Reading a nanobody interface through its mutations

The target was a DUF5655 domain-containing protein from Deltaproteobacteria, possibly just one domain of it. Its sequence: MFTIDSEYLWLYNHRMRAVSLFGEKRLVTNRNEKDFAVVEIKIWKVPKSEYYQEGRKFSLFLVYLGEVVIGIDNHKPKGPHLHLGNKKVPYDFKDEETLLVDFWDLVRKAGFEP

The starting design was a nanobody: QVQLQESGGGLVQSGGSLRLSCAASRNISDFYAMGWYRQAPGNQRELVASISFIGVTNYVDSVKGRFTISRDIAENTVYLQMNSLNPEDTAVYYCKGWEIEGGGTYDYWGKGTQVTVSS

A model of the two together, with the target as the first chain:
């Protein structure tokens, strides 16, 4: 006998659910001119799908003077990509640890200390 | 292929000034960041000053208030204005550019220009 009950619906709904793996928002500054920017990082575990083949949803942004000047995200439909001002290039996602290292390296090279 | 060419080095007396130029063979707006490094005999090459694509600058402590990095995008040139020079600033000065393209990071170096500060 096939039954659709609360446990089945609960499992189905939770399969669609995003789980936060990492989140951070903080102020960063340059070494000597006291320029300030905001870093915002969000990384979620999501069900693997056509749009999220990596099983992850992420956005990592550096906001300077009201503009996103550096970003890494996998917003649909384009998959993982890197923003450098107005330039967009594909990003080769491997794992969360590499993603964070890559992003903070870009932030540092943009002139801001973590 | 990117070419970086430094100029403006030379011999200067202590307390004097020099302006280094780094001409690039293509748009410097394509670089993620550019900077000046120096190397004195027997030492490792060290960062002196950098400027990122968004215009944020950084300086090593020993040159703060004396050196100014700047760029002229129209002329594809990065400058290092060096004031109040002392003998400890004597080194070969190198221009460097960072480029990010296609999942790779690429470094480009100039050939260097000698700066000699006499006492």
């Amino acid at each position: 006998m096939f039954t659709i009950d609360s446990e089945y619906l609960w499992l189905y709904n939770h399969r669609m659910r995003a789980v936060s793996l990492f989140g951070e928002k903080r102020l960063v500054t340059n070494r000597n001119e006291k320029d300030f920017a905001v870093v915002e990082i969000k990384i979620w575990k999501v069900p693997k799908s056509e749009y999220y083949q990596e099983g992850r949803k992420f956005s990592l942004f550096l906001v300077y003077l009201g503009e996103v000047v550096i970003g890494i995200d996998n917003h649909k439909p384009k998959g993982p990509h890197l923003h450098l001002g107005n330039k967009k290039v594909p990003y080769d996602f491997k794992d969360e640890e590499t993603l964070l290292v890559d992003f903070w390296d870009l932030v540092r090279k943009a002139g801001f200390e973590p | 292929q990117v070419q970086l060419q430094e100029s403006g080095g030379g011999l200067v007396q202590s307390g004097g000034s020099l302006r280094l130029s780094c001409a690039a063979s293509r748009n410097i707006s394509d670089f993620y960041a550019m900077g000046w490094y120096r190397q004195a005999p027997g030492n490792q090459r060290e960062l002196v000053a950098s400027i990122s694509f968004i215009g944020v600058t950084n300086y090593v402590d020993s040159v703060k208030g004396r050196f100014t990095i700047s760029r002229d995008i129209a002329e594809n040139t990065v400058y290092l204005q060096m004031n109040s020079l002392n003998p400890e600033d004597t080194a070969v000065y190198y221009c460097k550019g960072w480029e990010i393209e296609g999942g790779g990071t690429y470094d480009y170096w100039g050939k260097g220009t000698q700066v000699t500060v006499s006492s």

Residues are numbered sequentially along each chain, without an antibody numbering scheme. All structures and outcomes here were computed, and none was confirmed by experiment.

The nanobody sat across target strands and the end of a helix. From CDR1, Y32 lay against the target's I70, L84, L106, K109 and A110, hydrogen bonding to the L106 backbone. From CDR2, S52 bonded to the backbone of target A110, F53 rested on target I70 and L84, and I54 and V56 reached target Y64 and F112. From CDR3, I100 touched target L84.

The first variant, Y32F+A33L+G102F, had higher predicted affinity and became the running best. F32 gave up the tyrosine's hydrogen bond but kept its packing. L33 leaned on target K109, which alanine had only grazed, and F102 reached target V89 and P90, where glycine had made no lasting contact. Added nonpolar contact may have outweighed the loss of hydrogen bonds, including those from binder N58, though the three mutations shared the result.

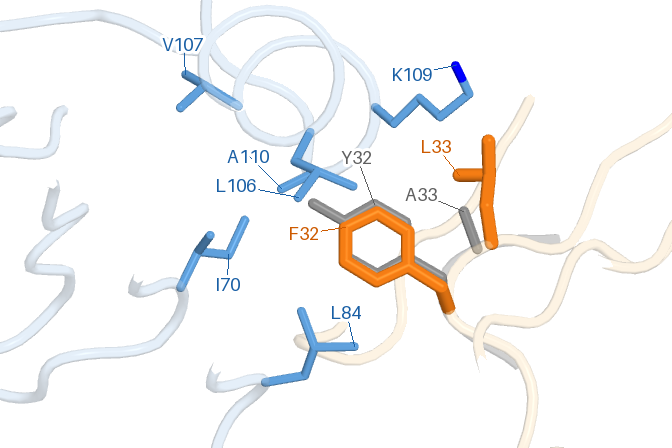
Y32F and A33L near target I70, L84, L106 and K109, with old side chains gray, new ones orange and target residues blue. Dashes in these pictures mark polar contacts in a single prediction; some don't hold up in repeat predictions, and the text doesn't count them.

With S52T+V56N+E101G, predicted affinity was far lower, and the model found no reliable binding arrangement. The mutations added a methyl group beside target A110, put a polar amide where valine had met target Y64 and F112, and removed a salt bridge to target K87. Any of these could have been responsible.

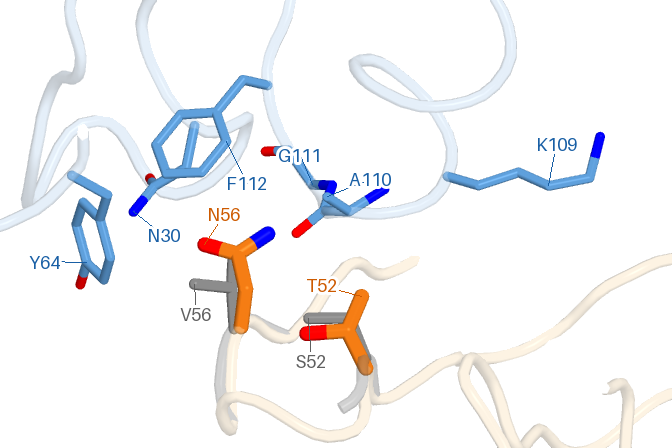
V56N and S52T laid onto the earlier pose, near target Y64, A110 and F112.

F32Y+W98F+E101R also gave much lower predicted affinity and an uncertain placement. It restored the hydroxyl at position 32, shrank the ring that had covered target L106 and K109, and reversed the charge paired with target K87. Their separate effects could not be read from this variant.

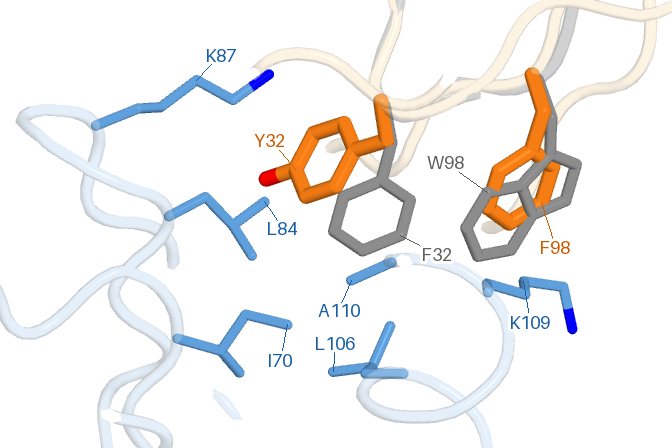
F32Y and W98F laid onto the earlier pose, near target L84, L106 and K109.

Predicted affinity fell sharply for F32W+L33R+N58L, which the model could not dock with confidence. Binder N58 had only brushed target R108 and G111, so suspicion fell more naturally on the larger ring at 32 and the new positive charge at 33.

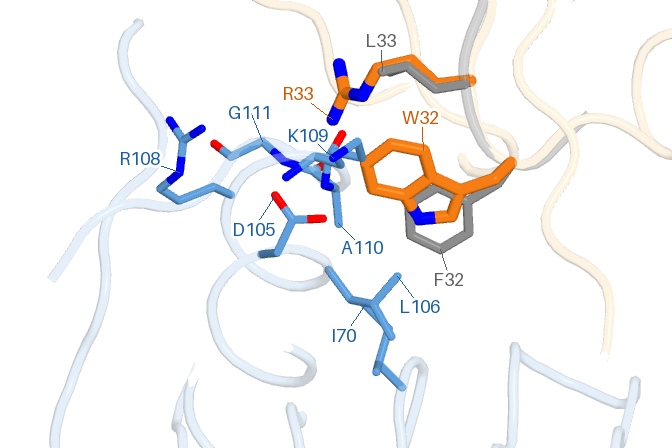
F32W and L33R laid onto the earlier pose, near target I70, L106 and K109.

L33R alone left predicted affinity far lower, again without a dependable structure. Leucine had rested against target K109, and arginine probably brought like charges together. This mutation could by itself have accounted for the previous result.

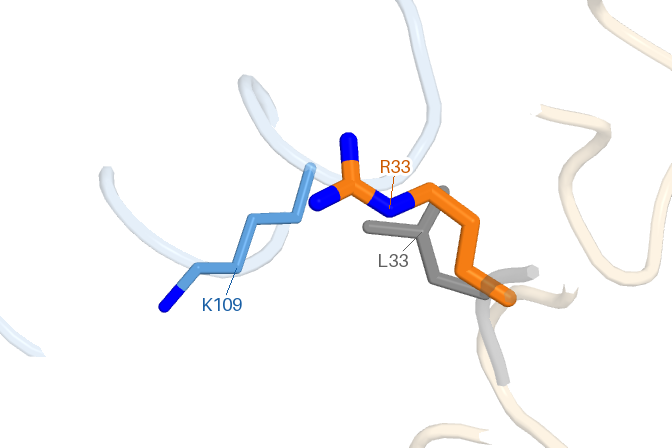
L33R beside target K109.

The single reversion F32Y lowered predicted affinity. Tyrosine regained its hydrogen bond to the target's L106 backbone but no longer touched I70. The bond apparently did not repay the cost of fitting a hydroxyl into largely nonpolar surroundings, suggesting that Y32F had contributed to the first variant's gain.

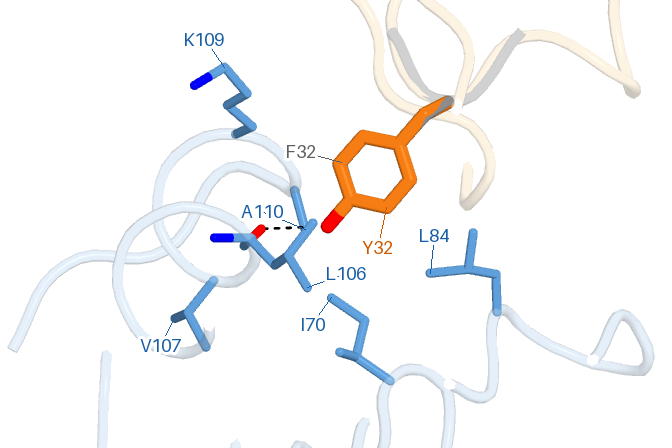
F32Y among target I70, L84, L106 and A110.

For D30E+F32W+F53V, predicted affinity was much lower and the placement unresolved. Binder D30 had scarcely reached target K87, whereas both phenylalanines had lain on target I70 and L84. Enlarging one ring while removing the other plausibly spoiled their shared fit.

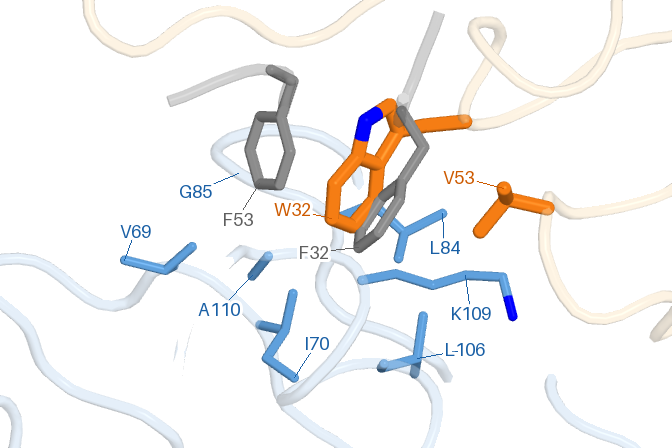
F32W and F53V near target I70, L84 and L106.

F53H on its own brought a steep drop in predicted affinity, and no trustworthy complex emerged. Histidine is aromatic but smaller and more polar than phenylalanine, and the hydrocarbon side chains of target I70 and L84 presumably offered its nitrogens no partner.

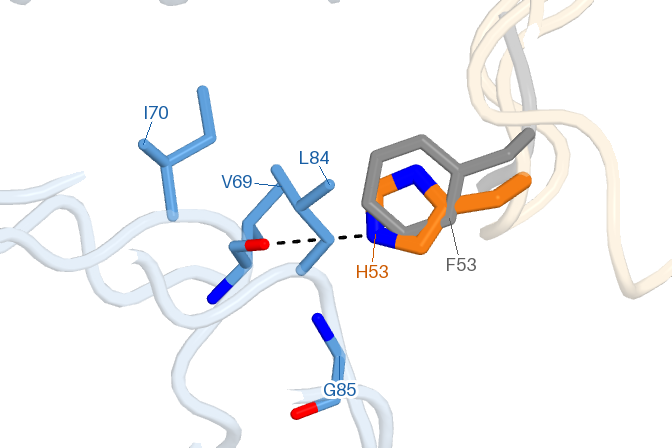
F53H near target V69, I70 and L84.

I54P+W98E+E101R raised predicted affinity and became the running best. P54 kept isoleucine's contact with target V69 but left Y64. E98 replaced tryptophan's packing on target L106 and K109 with a salt bridge to K109. R101 lost the bridge to target K87, but binder E99 took it over. Pairing both lysines with glutamates may have driven the gain, and proline may have stiffened CDR2, but neither was tested alone. Evidently E101R could be tolerated in this company.

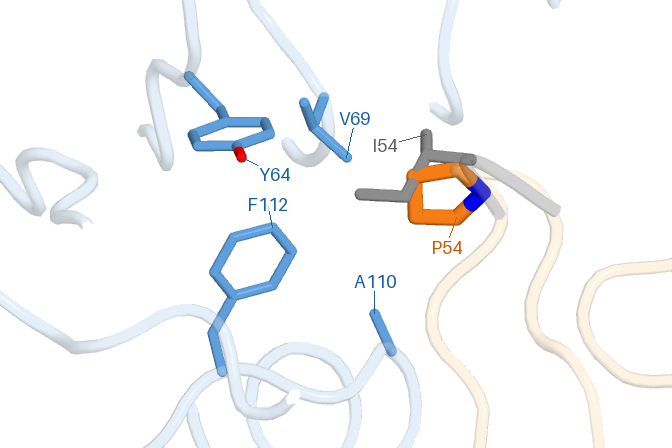
I54P near target Y64, V69 and F112.

F32W, now made alone, sent predicted affinity far lower. Tryptophan reached target V69 but lost L106, while binder F53 came away from target V69, I70 and L84. The larger ring seemed to crowd its neighbor off the patch they had shared.

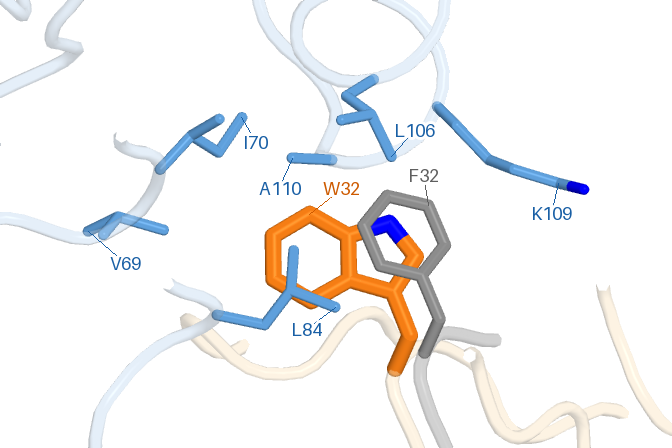
F32W among target V69, I70, L84 and L106.

Much lower predicted affinity followed S52G+T57R+I100V. Glycine lacked serine's hydrogen bond and packing at target A110. R57 traded a side-chain hydrogen bond to target N32 for a salt bridge to target E33, and V100 still touched target L84 but lost the backbone bond to K87. Binder F53 also slipped off target V69 and I70, so the new bridge apparently could not offset a broader loosening.

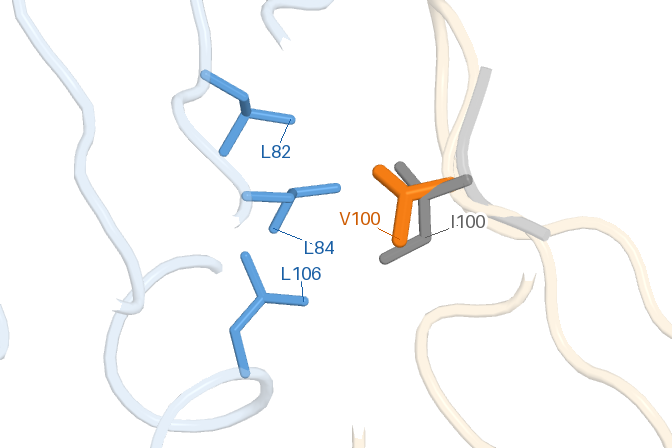
I100V near target L82, L84 and L106.

V56I gave higher predicted affinity and was carried forward as the running best. Isoleucine kept valine's contacts with target G111 and F112 and extended to target N30 and A110, so the extra carbon probably filled spare room. Elsewhere, binder F32 left target I70, and the backbone bond to target K87 passed from binder I100 to D30.

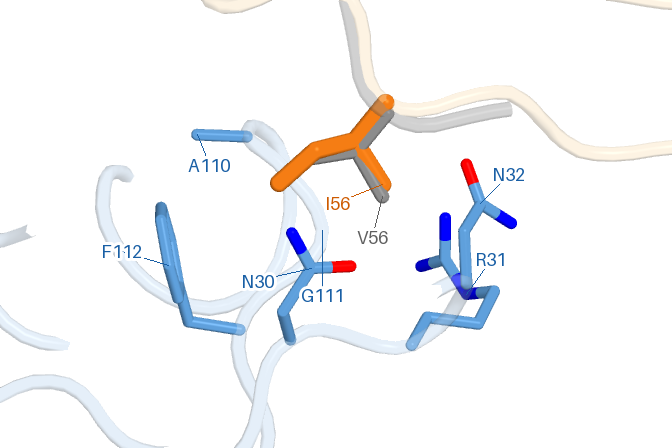
V56I near target N30, A110, G111 and F112.

Predicted affinity was far lower with E98D+E99D+I100N. Aspartate keeps glutamate's charge on a shorter arm: D99 still bridged to target K87, but D98 no longer held target K109. N100 abandoned isoleucine's packing on target L84. Lost reach and lost nonpolar contact were both plausible causes.

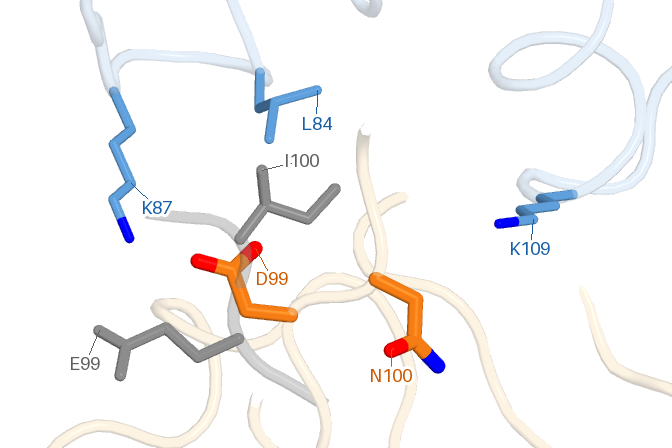
I100N and E99D near target L84, K87 and K109, with the old binder laid onto the new pose.

T57W+G103P+T105G left predicted affinity about the same, so the running best stood. W57 preserved the hydrogen bonds to target N32, added packing there and formed a backbone bond to target R31. P103 newly touched target D92, while position 105 stayed clear of the target. Binder I100 and F102 exchanged some partners, and the gains and losses may simply have cancelled.

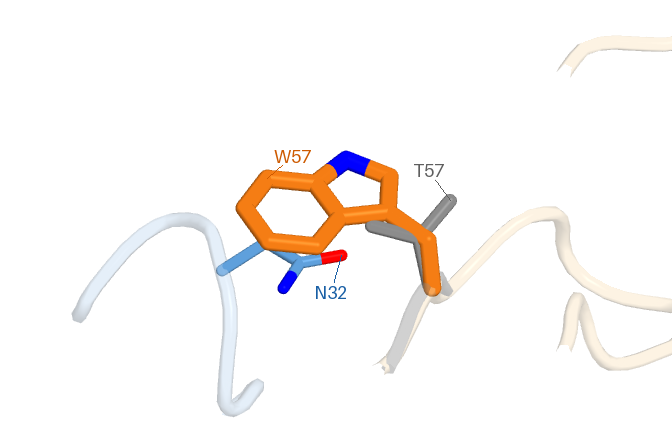
T57W beside target N32.

D30N+S52G+E99A produced far lower predicted affinity, with no credible docking. Binder D30 had bonded to target K87 through the backbone, which asparagine could in principle preserve. Likelier costs were the loss of E99's bridge to that lysine and of serine's bond to target A110.

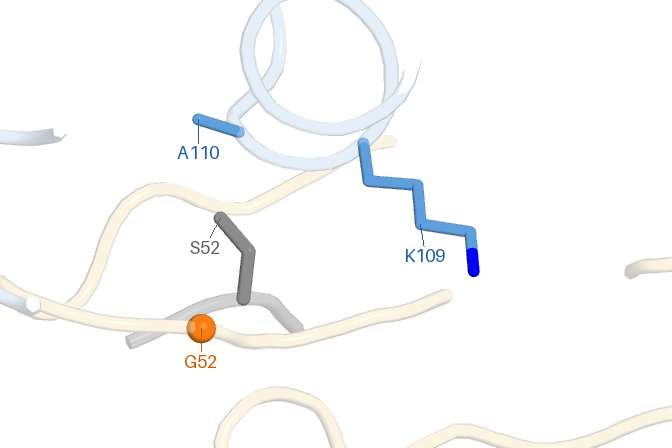
S52G near target K109 and A110.

With D30H+F32Q+F53W, predicted affinity dropped steeply and the nanobody sat differently. H30 lost touch with target K87, Q32 retained only target L84 and L106, and W53 moved from target V69, I70 and L84 to L106 and K109. Replacing both phenylalanines probably removed the fit that had set the orientation.

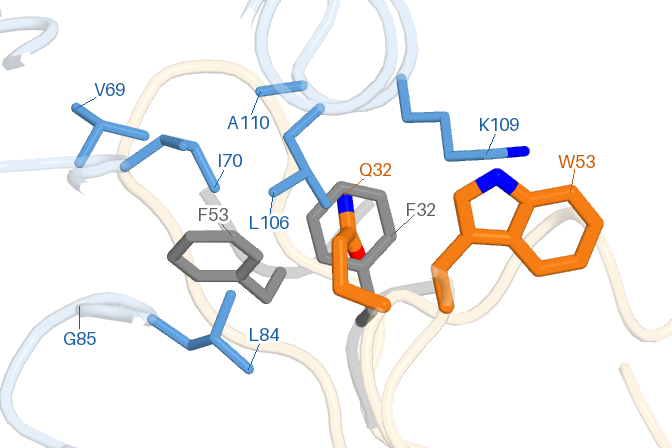
F32Q and F53W near target I70, L84, L106 and K109.

I56R+T57N+E99R was predicted to have much lower affinity, and it too shifted the binding position. R56 left the site around target F112 for P90 and a salt bridge with D92. N57 lost the bonds to target N32, and R99 lost the bridge to target K87, which may have repelled it. Contacts made in the new orientation evidently did not compensate.

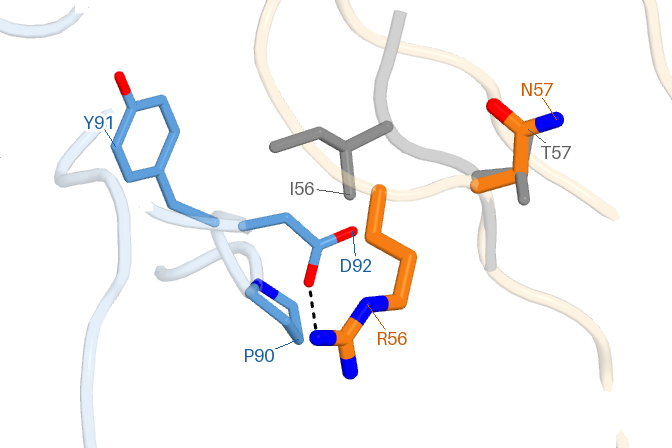
I56R and T57N with target P90, Y91 and D92, the old binder laid onto the new pose.

The best design overall carried Y32F+A33L+I54P+V56I+W98E+E101R+G102F. Its modelled interface was confident, and its predicted affinity was far higher than at the start. Its sequence: QVQLQESGGGLVQSGGSLRLSCAASRNISDFFLMGWYRQAPGNQRELVASISFPGITNYVDSVKGRFTISRDIAENTVYLQMNSLNPEDTAVYYCKGEEIRFGGTYDYWGKGTQVTVSS

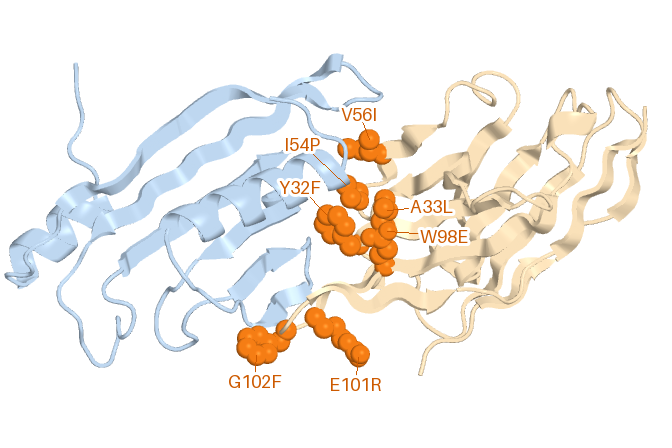
The final complex, with the target pale blue, the binder pale orange and side chains that differ from the start as orange spheres.

Against this target, the predictions favored phenylalanines at binder positions 32 and 53, covering the nonpolar patch around target L84, and isoleucine at 56, beside target A110 and F112. These preferences had the support of single mutations. Combined mutations pointed, less firmly, to serine at 52 for the target's A110 backbone, glutamates at 98 and 99 for target K109 and K87, isoleucine at 100 on target L84, and phenylalanine at 102 over target P90 to D92. Leucine at 33 and proline at 54 fitted, and position 57 could accept a large ring. The clearest things to avoid were tyrosine or tryptophan at 32, histidine at 53, and arginine at 33, next to the target's K109.